Biochemist: Which surface of the transcriptional repressor SdpR does this minibinder cover?

The target sequence is: MQDFLVAIADPVRRGALSIIWDGGEHCVCELMAKLGVTQSRMSRHMKALKLAGIVVDRRDAQWVRYRRNTDLPDEYNAIIEAVLNAEQHDKRNVA

The starting binder is: GEEDKKKLEKIVAFLEKQLKKLLEKLKKKGDKKDVKEAEYYFEKGMKTLKKLAKSGNIEKLAPAIADFILAAGTSFADLEKEVDEEDD

The two are predicted to dock like this:
């Protein structure tokens, strides 16, 4: 199992979580485009998040879709939301 | 309330558990000077978070958790590289 803290330490993975935590399912192609990384790099990042139990995947025909793992204990979610909220505020202030 | 304090203390205890797991991996593969520095930083940070959780103030605790994780984020990424690269 991937370590939780290591999984959320990478800024690309936190960017993906920012997109996914808005809700719904997200295609790897959307994540690639929004985060500006190659498909192979994005897939490796999403695998790390999946192995940490943070996201779940579903194969829908020829593509993979990711969503937040709603079975996460409250402690995991609280930490993720704290970090994502802090980054959102920092981006607003820097701009 | 006391329920809010219990929830906050559970969150900080969980974070401490995750840090201990990571430190154990670092001890097996990391530079011993870097491990001692990381242990000191984590212990000092955990004391601050535990004080905030005990006060029950989510408004101060949540940003403090985020600051701790984001400030340590480069160190976590470096730990990931050192652990994984030495295994490979």
């Amino acid at each position: 199992m991937q370590d939780f803290l290591v999984a959320i330490a990478d800024p690309v993975r936190r960017g993906a979580l920012s997109i996914i935590w808005d809700g719904g399912e997200h295609c790897v192609c959307e994540l690639m485009a929004k985060l500006g990384v190659t498909q192979s790099r994005m897939s490796r990042h999403m695998k790390a998040l999946k192995l940490a139990g943070i996201v779940v995947d579903r194969r829908d025909a020829q593509w993979v879709r990711y969503r937040r793992n709603t079975d996460l204990p409250d402690e995991y979610n609280a930490i993720i939301e704290a970090v994502l909220n802090a980054e959102q505020h920092d981006k607003r202030n820097v701009a | 309330g006391e329920e809010d304090k219990k929830k906050l203390e559970k969150i900080v205890a969980f974070l401490e558990k995750q840090l201990k797991k990571l430190l154990e991996k670092l001890k097996k593969k990391g530079d011993k000077k870097d491990v001692k520095e990381a242990e000191y930083y984590f212990e000092k940070g955990m004391k601050t978070l535990k004080k905030l959780a005990k006060s029950g103030n989510i408004e101060k605790l949540a940003p403090a958790i985020a600051d701790f994780i984001l400030a340590a984020g480069t160190s976590f990424a470096d730990l990931e590289k050192e652990v994984d690269e030495e295994d490979d």

Structural biologist: Its first and third helices cover two helical stretches of the target, one near each end of the chain. The target's L5, I8, I79 and V83 form a hydrophobic patch, bordered by charged residues such as D3, R13 and E75. All the structures and binding effects we discuss are computed, with nothing measured.

Biochemist: The first candidate is E80N, in the binder's third helix. E80 rests on target V6 and forms a salt bridge with target R13. How would you characterise the effect?

Structural biologist: Neutral: predicted binding is about the same. N80 hydrogen-bonds to target R13, and binder V83 picks up target H45, which may offset the lost salt bridge and packing. The starting design remains the running best.

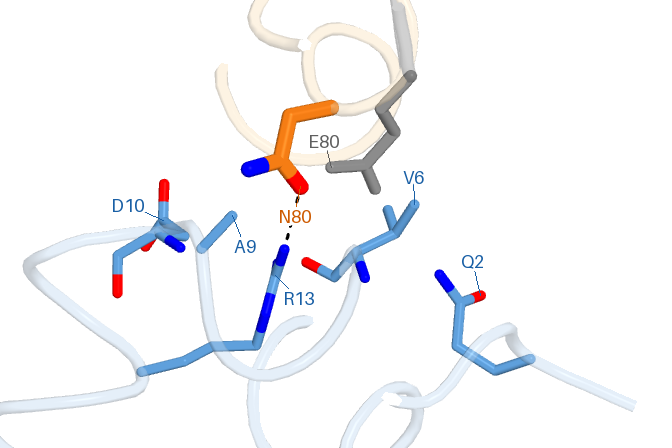
E80N near target V6 and R13, with the old side chain gray, the new one orange and target residues blue. Throughout, dashed lines are the polar contacts of just the one model drawn; the text counts only contacts that most of the models share.

Biochemist: Binder I69, also in the third helix, sits against target I8 and V83. Is I69R expected to keep, gain or lose binding?

Structural biologist: It is expected to lose a great deal, so I69 stays. No reliable pose emerges, but a charged arginine is probably costly to bury among hydrophobic side chains.

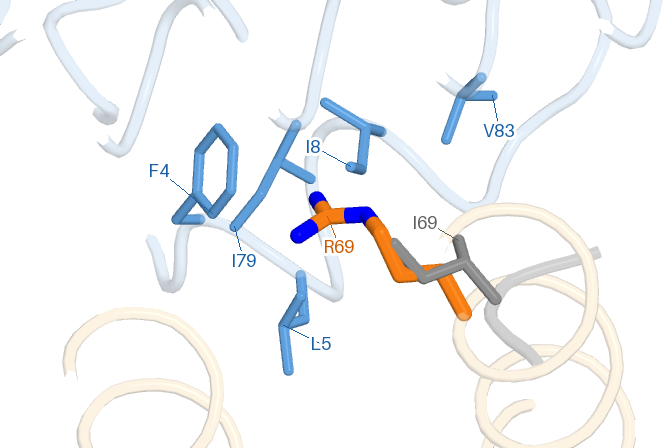
I69R laid onto the earlier design's pose, with target L5, I8, I79 and V83.

Biochemist: Take F14Q, K25N and A77L together. Binder F14 contacts target F4, E75, Y76 and I79, binder K25 pairs with target D3, and binder A77 grazes target A9. Is binding poorer, comparable or stronger?

Structural biologist: Comparable, by prediction, so none is kept. The pose shifts, Q14 only brushes target Y76, and N25 has no lasting partner. L77 meets target D10 and P11, so gains may be masking losses.

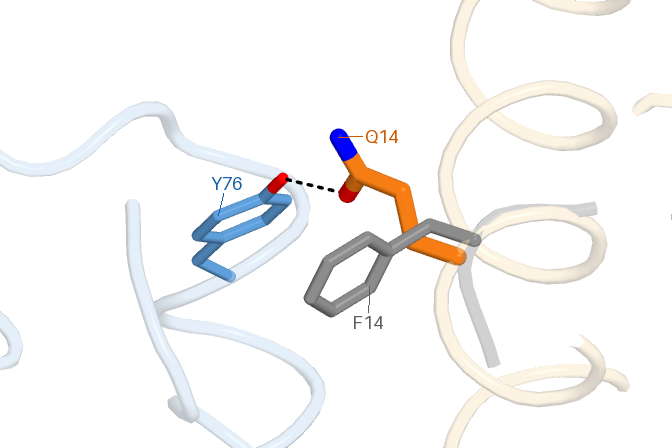
F14Q beside target Y76, with the old binder laid onto the new pose.

Biochemist: K10, in the binder's first helix, just reaches target E75. Is complex formation favoured or disfavoured by K10R?

Structural biologist: Neither, in the prediction. Arginine keeps the positive charge and the same marginal contact, which probably explains why. The running best is unchanged.

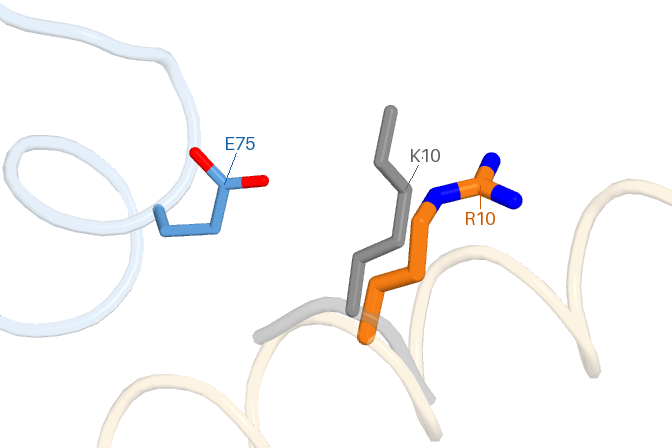
K10R beside target E75.

Biochemist: And how would you characterise K10I, replacing that same lysine at the edge of target E75?

Structural biologist: Neutral: modelled binding is essentially unaltered, and K10 stays. Isoleucine lies against target E75 without any charge to offer, suggesting that a positive charge is dispensable here.

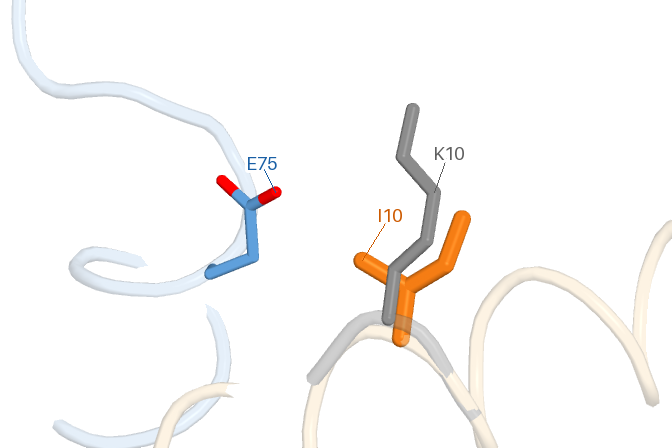
K10I beside target E75.

Biochemist: Now combine K10R, I58Y and A72V. K10 grazes target E75, while I58 and A72, in the binder's third helix, have no stable target contact. Does this candidate keep, gain or lose binding?

Structural biologist: It is predicted to gain, and becomes the running best. R10 forms a salt bridge with target E75, Y58 skims target E81, A82 and N85, and V72 settles on target L5. Binder I69 also reaches that leucine, and binder A66 gains a backbone hydrogen bond to target R14, though some first-helix contacts go. Fuller hydrophobic coverage may help, but no single substitution can take the credit.

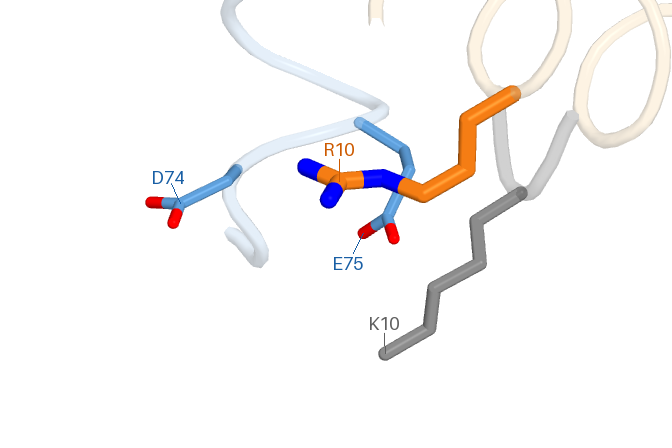
K10R with target D74 and E75.

Biochemist: Binder Y58 lightly touches target E81, A82 and N85. Does Y58N bind more poorly than the running best, or at least as well?

Structural biologist: More poorly, by prediction, so Y58 stays. Asparagine makes no steady contact, and binder A66 and I69 lose their links to target R14 and L5. It may be too short to reach the target helix.

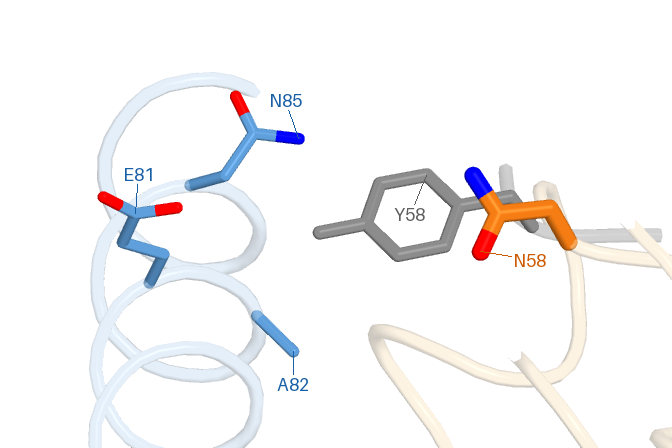
Y58N with target E81, A82 and N85.

Biochemist: F14, in the binder's first helix, now lies against target E75, Y76 and I79. Does F14M favour or disfavour the complex?

Structural biologist: The modelled complex is disfavoured, and the substitution is dropped. Methionine touches the same residues, and binder Q18 even gains target F4, so the contacts don't explain the loss.

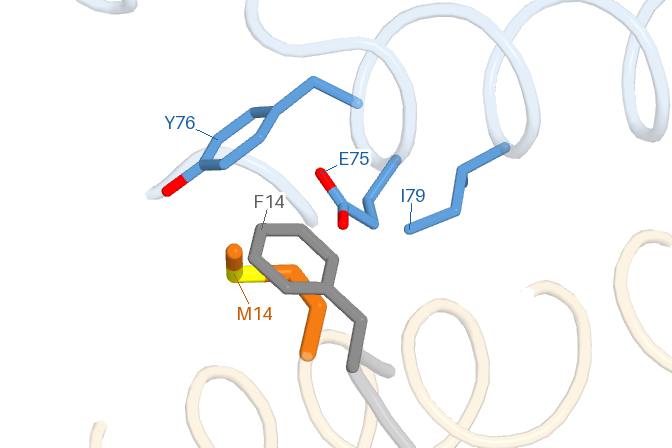
F14M with target E75, Y76 and I79.

Biochemist: Characterise F14L, which replaces the same ring against target E75, Y76 and I79.

Structural biologist: Neutral: predicted binding holds, and the running best stands. Leucine keeps those partners, so the ring appears unnecessary. Binder Q18 gains target F4 and a hydrogen bond to target Y76, perhaps balancing the lost links from binder A66 and I69 to target R14 and L5.

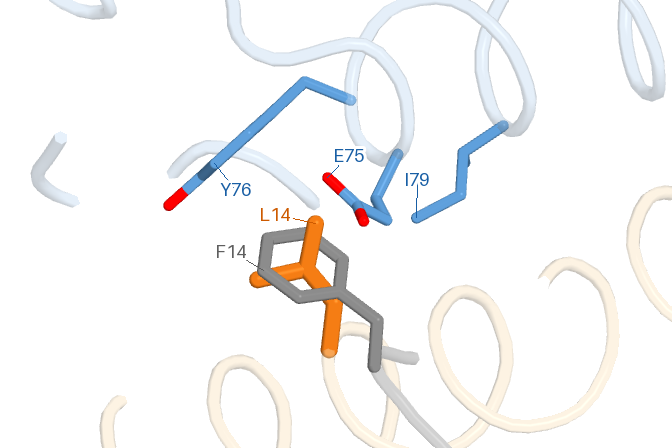
F14L with target E75, Y76 and I79.

Biochemist: Would F14I, facing those same target residues, keep, gain or lose binding?

Structural biologist: It is expected to keep it, without displacing the running best. Isoleucine covers the same patch, which may be enough. Elsewhere the binder gains packing on target E75 and V83, while losing some on target L5 and the bond to target R14.

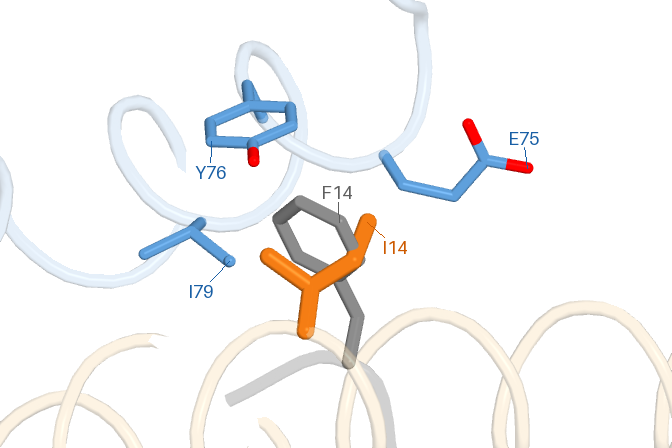
F14I with target E75, Y76 and I79.

Biochemist: Binder A66 touches target V83 and has that backbone hydrogen bond to target R14. Is binding with A66P poorer, comparable or stronger?

Structural biologist: Far poorer in the prediction, so it is discarded. There is no trustworthy pose to inspect. Proline lacks the amide hydrogen a helix relies on, and probably distorts the third helix.

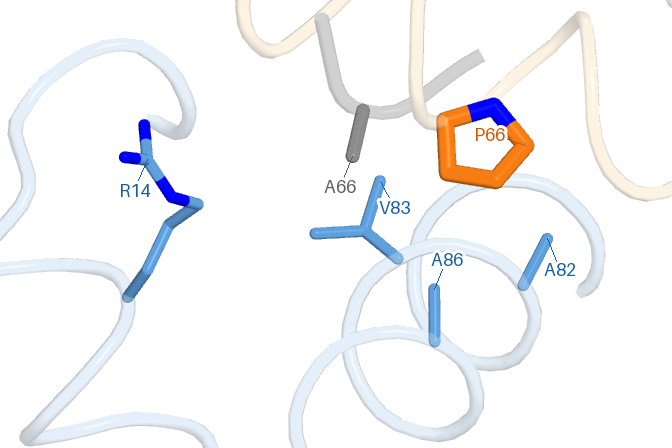
A66P with target R14, A82, V83 and A86.

Biochemist: Binder R10 has a salt bridge to target E75. Is complex formation favoured or disfavoured by R10M?

Structural biologist: Neither, as computed, and R10 stays. Methionine hardly reaches target E75, so the salt bridge seems to contribute little, consistent with the earlier single substitutions here.

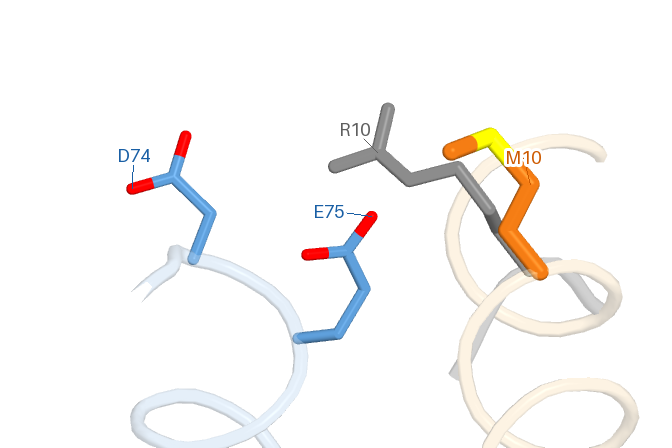
R10M with target D74 and E75.

Biochemist: What is the effect of Y58P, replacing the tyrosine that skims target E81, A82 and N85?

Structural biologist: Unfavourable: predicted binding suffers, and Y58 is retained. Like asparagine, proline loses touch with the target, and the same links to target R14 and L5 disappear. The tyrosine's light contact may help seat the whole helix.

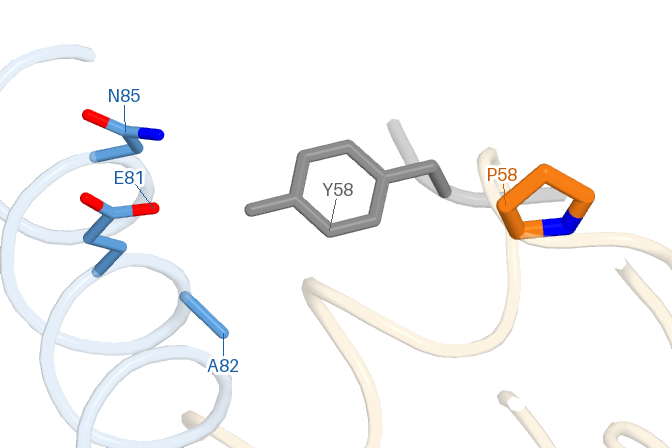
Y58P with target E81, A82 and N85.

Biochemist: Back to binder F14, against target E75, Y76 and I79. Should F14V keep, gain or lose binding?

Structural biologist: It is predicted to gain, giving a new running best. Valine keeps those partners, binder R10 packs against target E75, and binder Q18 meets target F4 and hydrogen-bonds to target Y76. Some contacts with target L5 and R14 go. A smaller side chain may let the helix settle better, but leucine gives the same Q18 contacts without a gain, so they can't be the whole explanation.

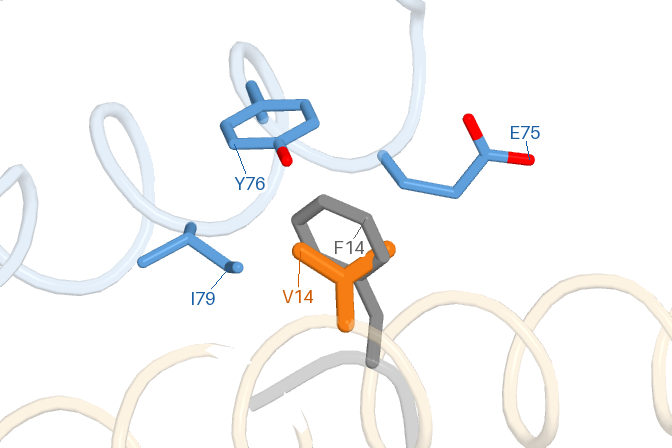
F14V with target E75, Y76 and I79.

Biochemist: Consider I11V, Q18W and K25R in the first helix. I11 contacts target E75, A78 and I79; Q18 contacts target F4, L5 and Y76; K25 grazes target M1 and D3. Is binding weaker, similar or stronger?

Structural biologist: Much weaker, by prediction, so none carries forward. The pose shifts: V11 loses target A78, W18 lies on target L5 and V6 without the bond to Y76, and R25 finds no steady partner. Binder L15 also leaves target I79. Tryptophan's bulk might displace the helix, but the three effects can't be separated.

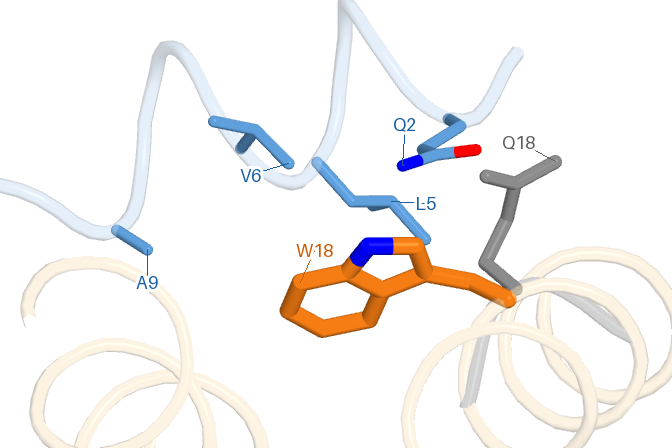
Q18W with target Q2, L5, V6 and A9, the old binder laid onto the new pose.

Biochemist: Binder E86, late in the third helix, has no regular contact with the target. Characterise E86A.

Structural biologist: Neutral: computed binding is much the same, and E86 stays. Alanine makes no steady contact either, presumably because the position lies outside the interface.

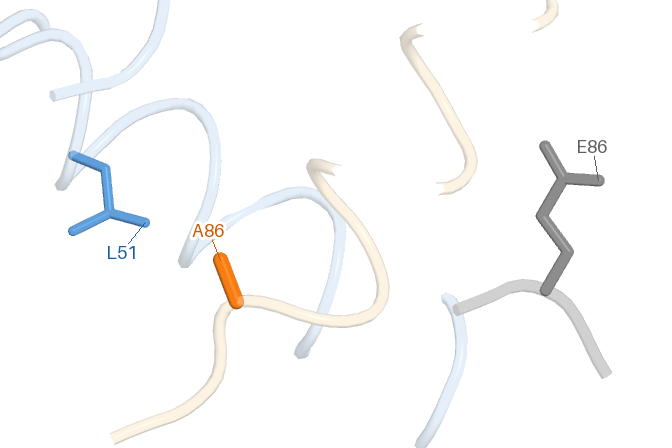
E86A with target L51, the old binder laid onto the new pose.

Biochemist: Binder A66 now just rests on target V83. Does A66K keep, gain or lose binding?

Structural biologist: It is expected to gain, and becomes the running best. Lysine runs along target V83, A86 and E87 and forms a salt bridge with target D90, while binder Y58 closes onto target A82. Binder I65 and I69 each give up some packing. Lysine probably suits the site because its hydrocarbon stem covers the helix surface while its charged tip reaches an acid.

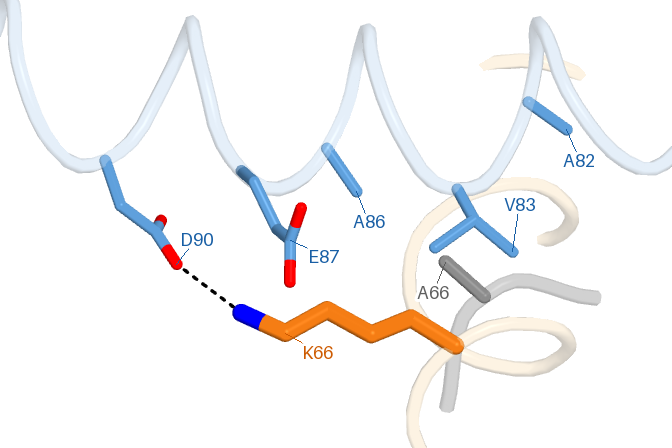
A66K with target V83, A86, E87 and D90.

Biochemist: What about L19W, A62H and V72M? Binder L19 brushes target L5, binder A62 sits on target A82, and binder V72 on target L5. How does binding compare with the running best?

Structural biologist: It is predicted to be far poorer, and the candidate is set aside. Each new residue keeps its predecessor's partner, but binder Q18 loses target F4 and binder Y58 loses target A82. All three are larger, so crowding is plausible, though these contacts hardly account for so large a drop.

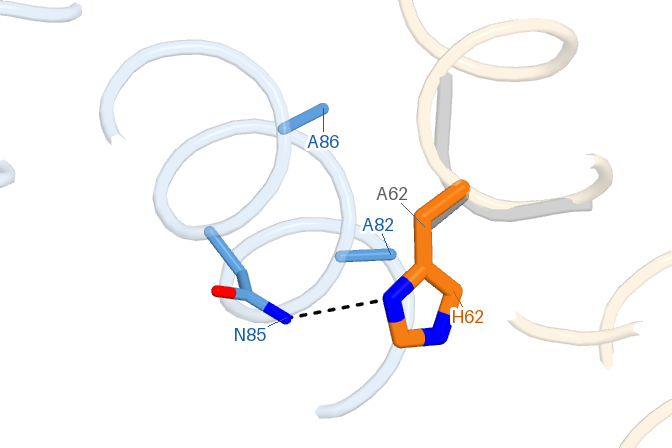
A62H with target A82, N85 and A86.

Biochemist: Binder R10 pairs with target E75, binder L15 touches target I79, and binder P63 touches target A86. Do R10Y, L15K and P63V together favour or disfavour the complex?

Structural biologist: They strongly disfavour it in the prediction, and none is kept. No dependable pose results. Burying lysine against target I79 is a plausible cause, but that substitution isn't examined alone.

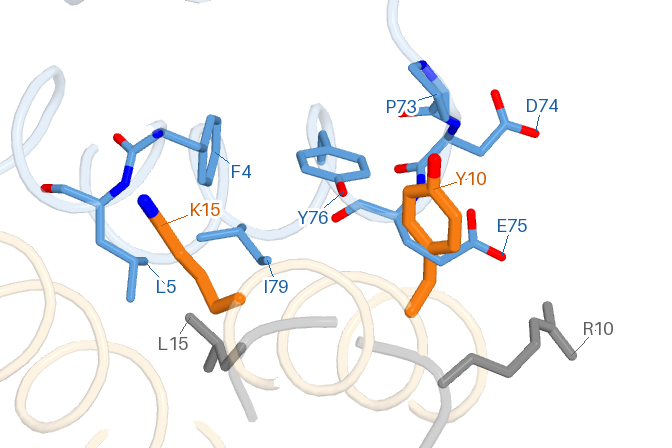
L15K and R10Y laid onto the earlier design's pose, with target L5, E75, Y76 and I79.

Biochemist: Which design is best overall?

Structural biologist: The one carrying K10R, F14V, I58Y, A66K and A72V. Its predicted binding is far better than the starting design's, and its interface is modelled with confidence.

Its sequence is: GEEDKKKLERIVAVLEKQLKKLLEKLKKKGDKKDVKEAEYYFEKGMKTLKKLAKSGNYEKLAPAIKDFILAVGTSFADLEKEVDEEDD

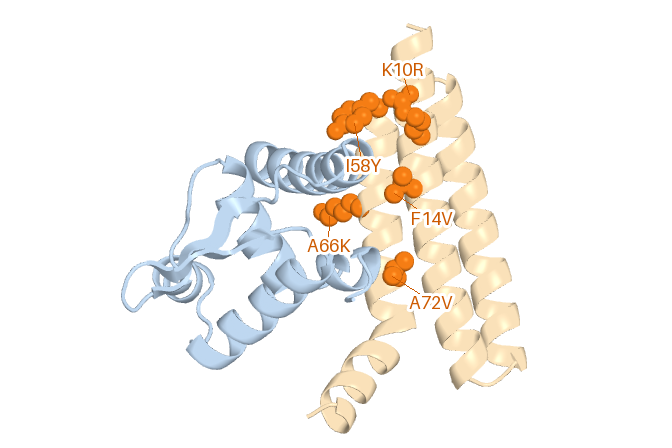
The whole final complex, with the target pale blue, the binder pale orange and side chains that differ from the start as orange spheres.

Biochemist: So what does this target want from a binder?

Structural biologist: The predictions favour a hydrophobic centre built from modestly sized side chains. Binder I11, V14 and L15 surround target I79, binder L22 and V72 cover target L5, and binder I69 meets target I8 and A9. At binder position 14, valine does best, leucine and isoleucine match phenylalanine, and methionine does worse.

Around that centre, they favour side chains that both pack and make a polar contact: binder K66 with target D90, binder Y58 with target A82 and N85, and binder Q18 with target Y76. Not every salt bridge matters, since those from binder positions 10 and 80 can go at little predicted cost.

They argue against arginine at binder position 69, proline at 66, and trading the tyrosine at 58 for asparagine or proline. Combinations that put lysine at 15, tryptophan at 18, or extra bulk at 19, 62 and 72 also fare badly, although the blame within each remains uncertain.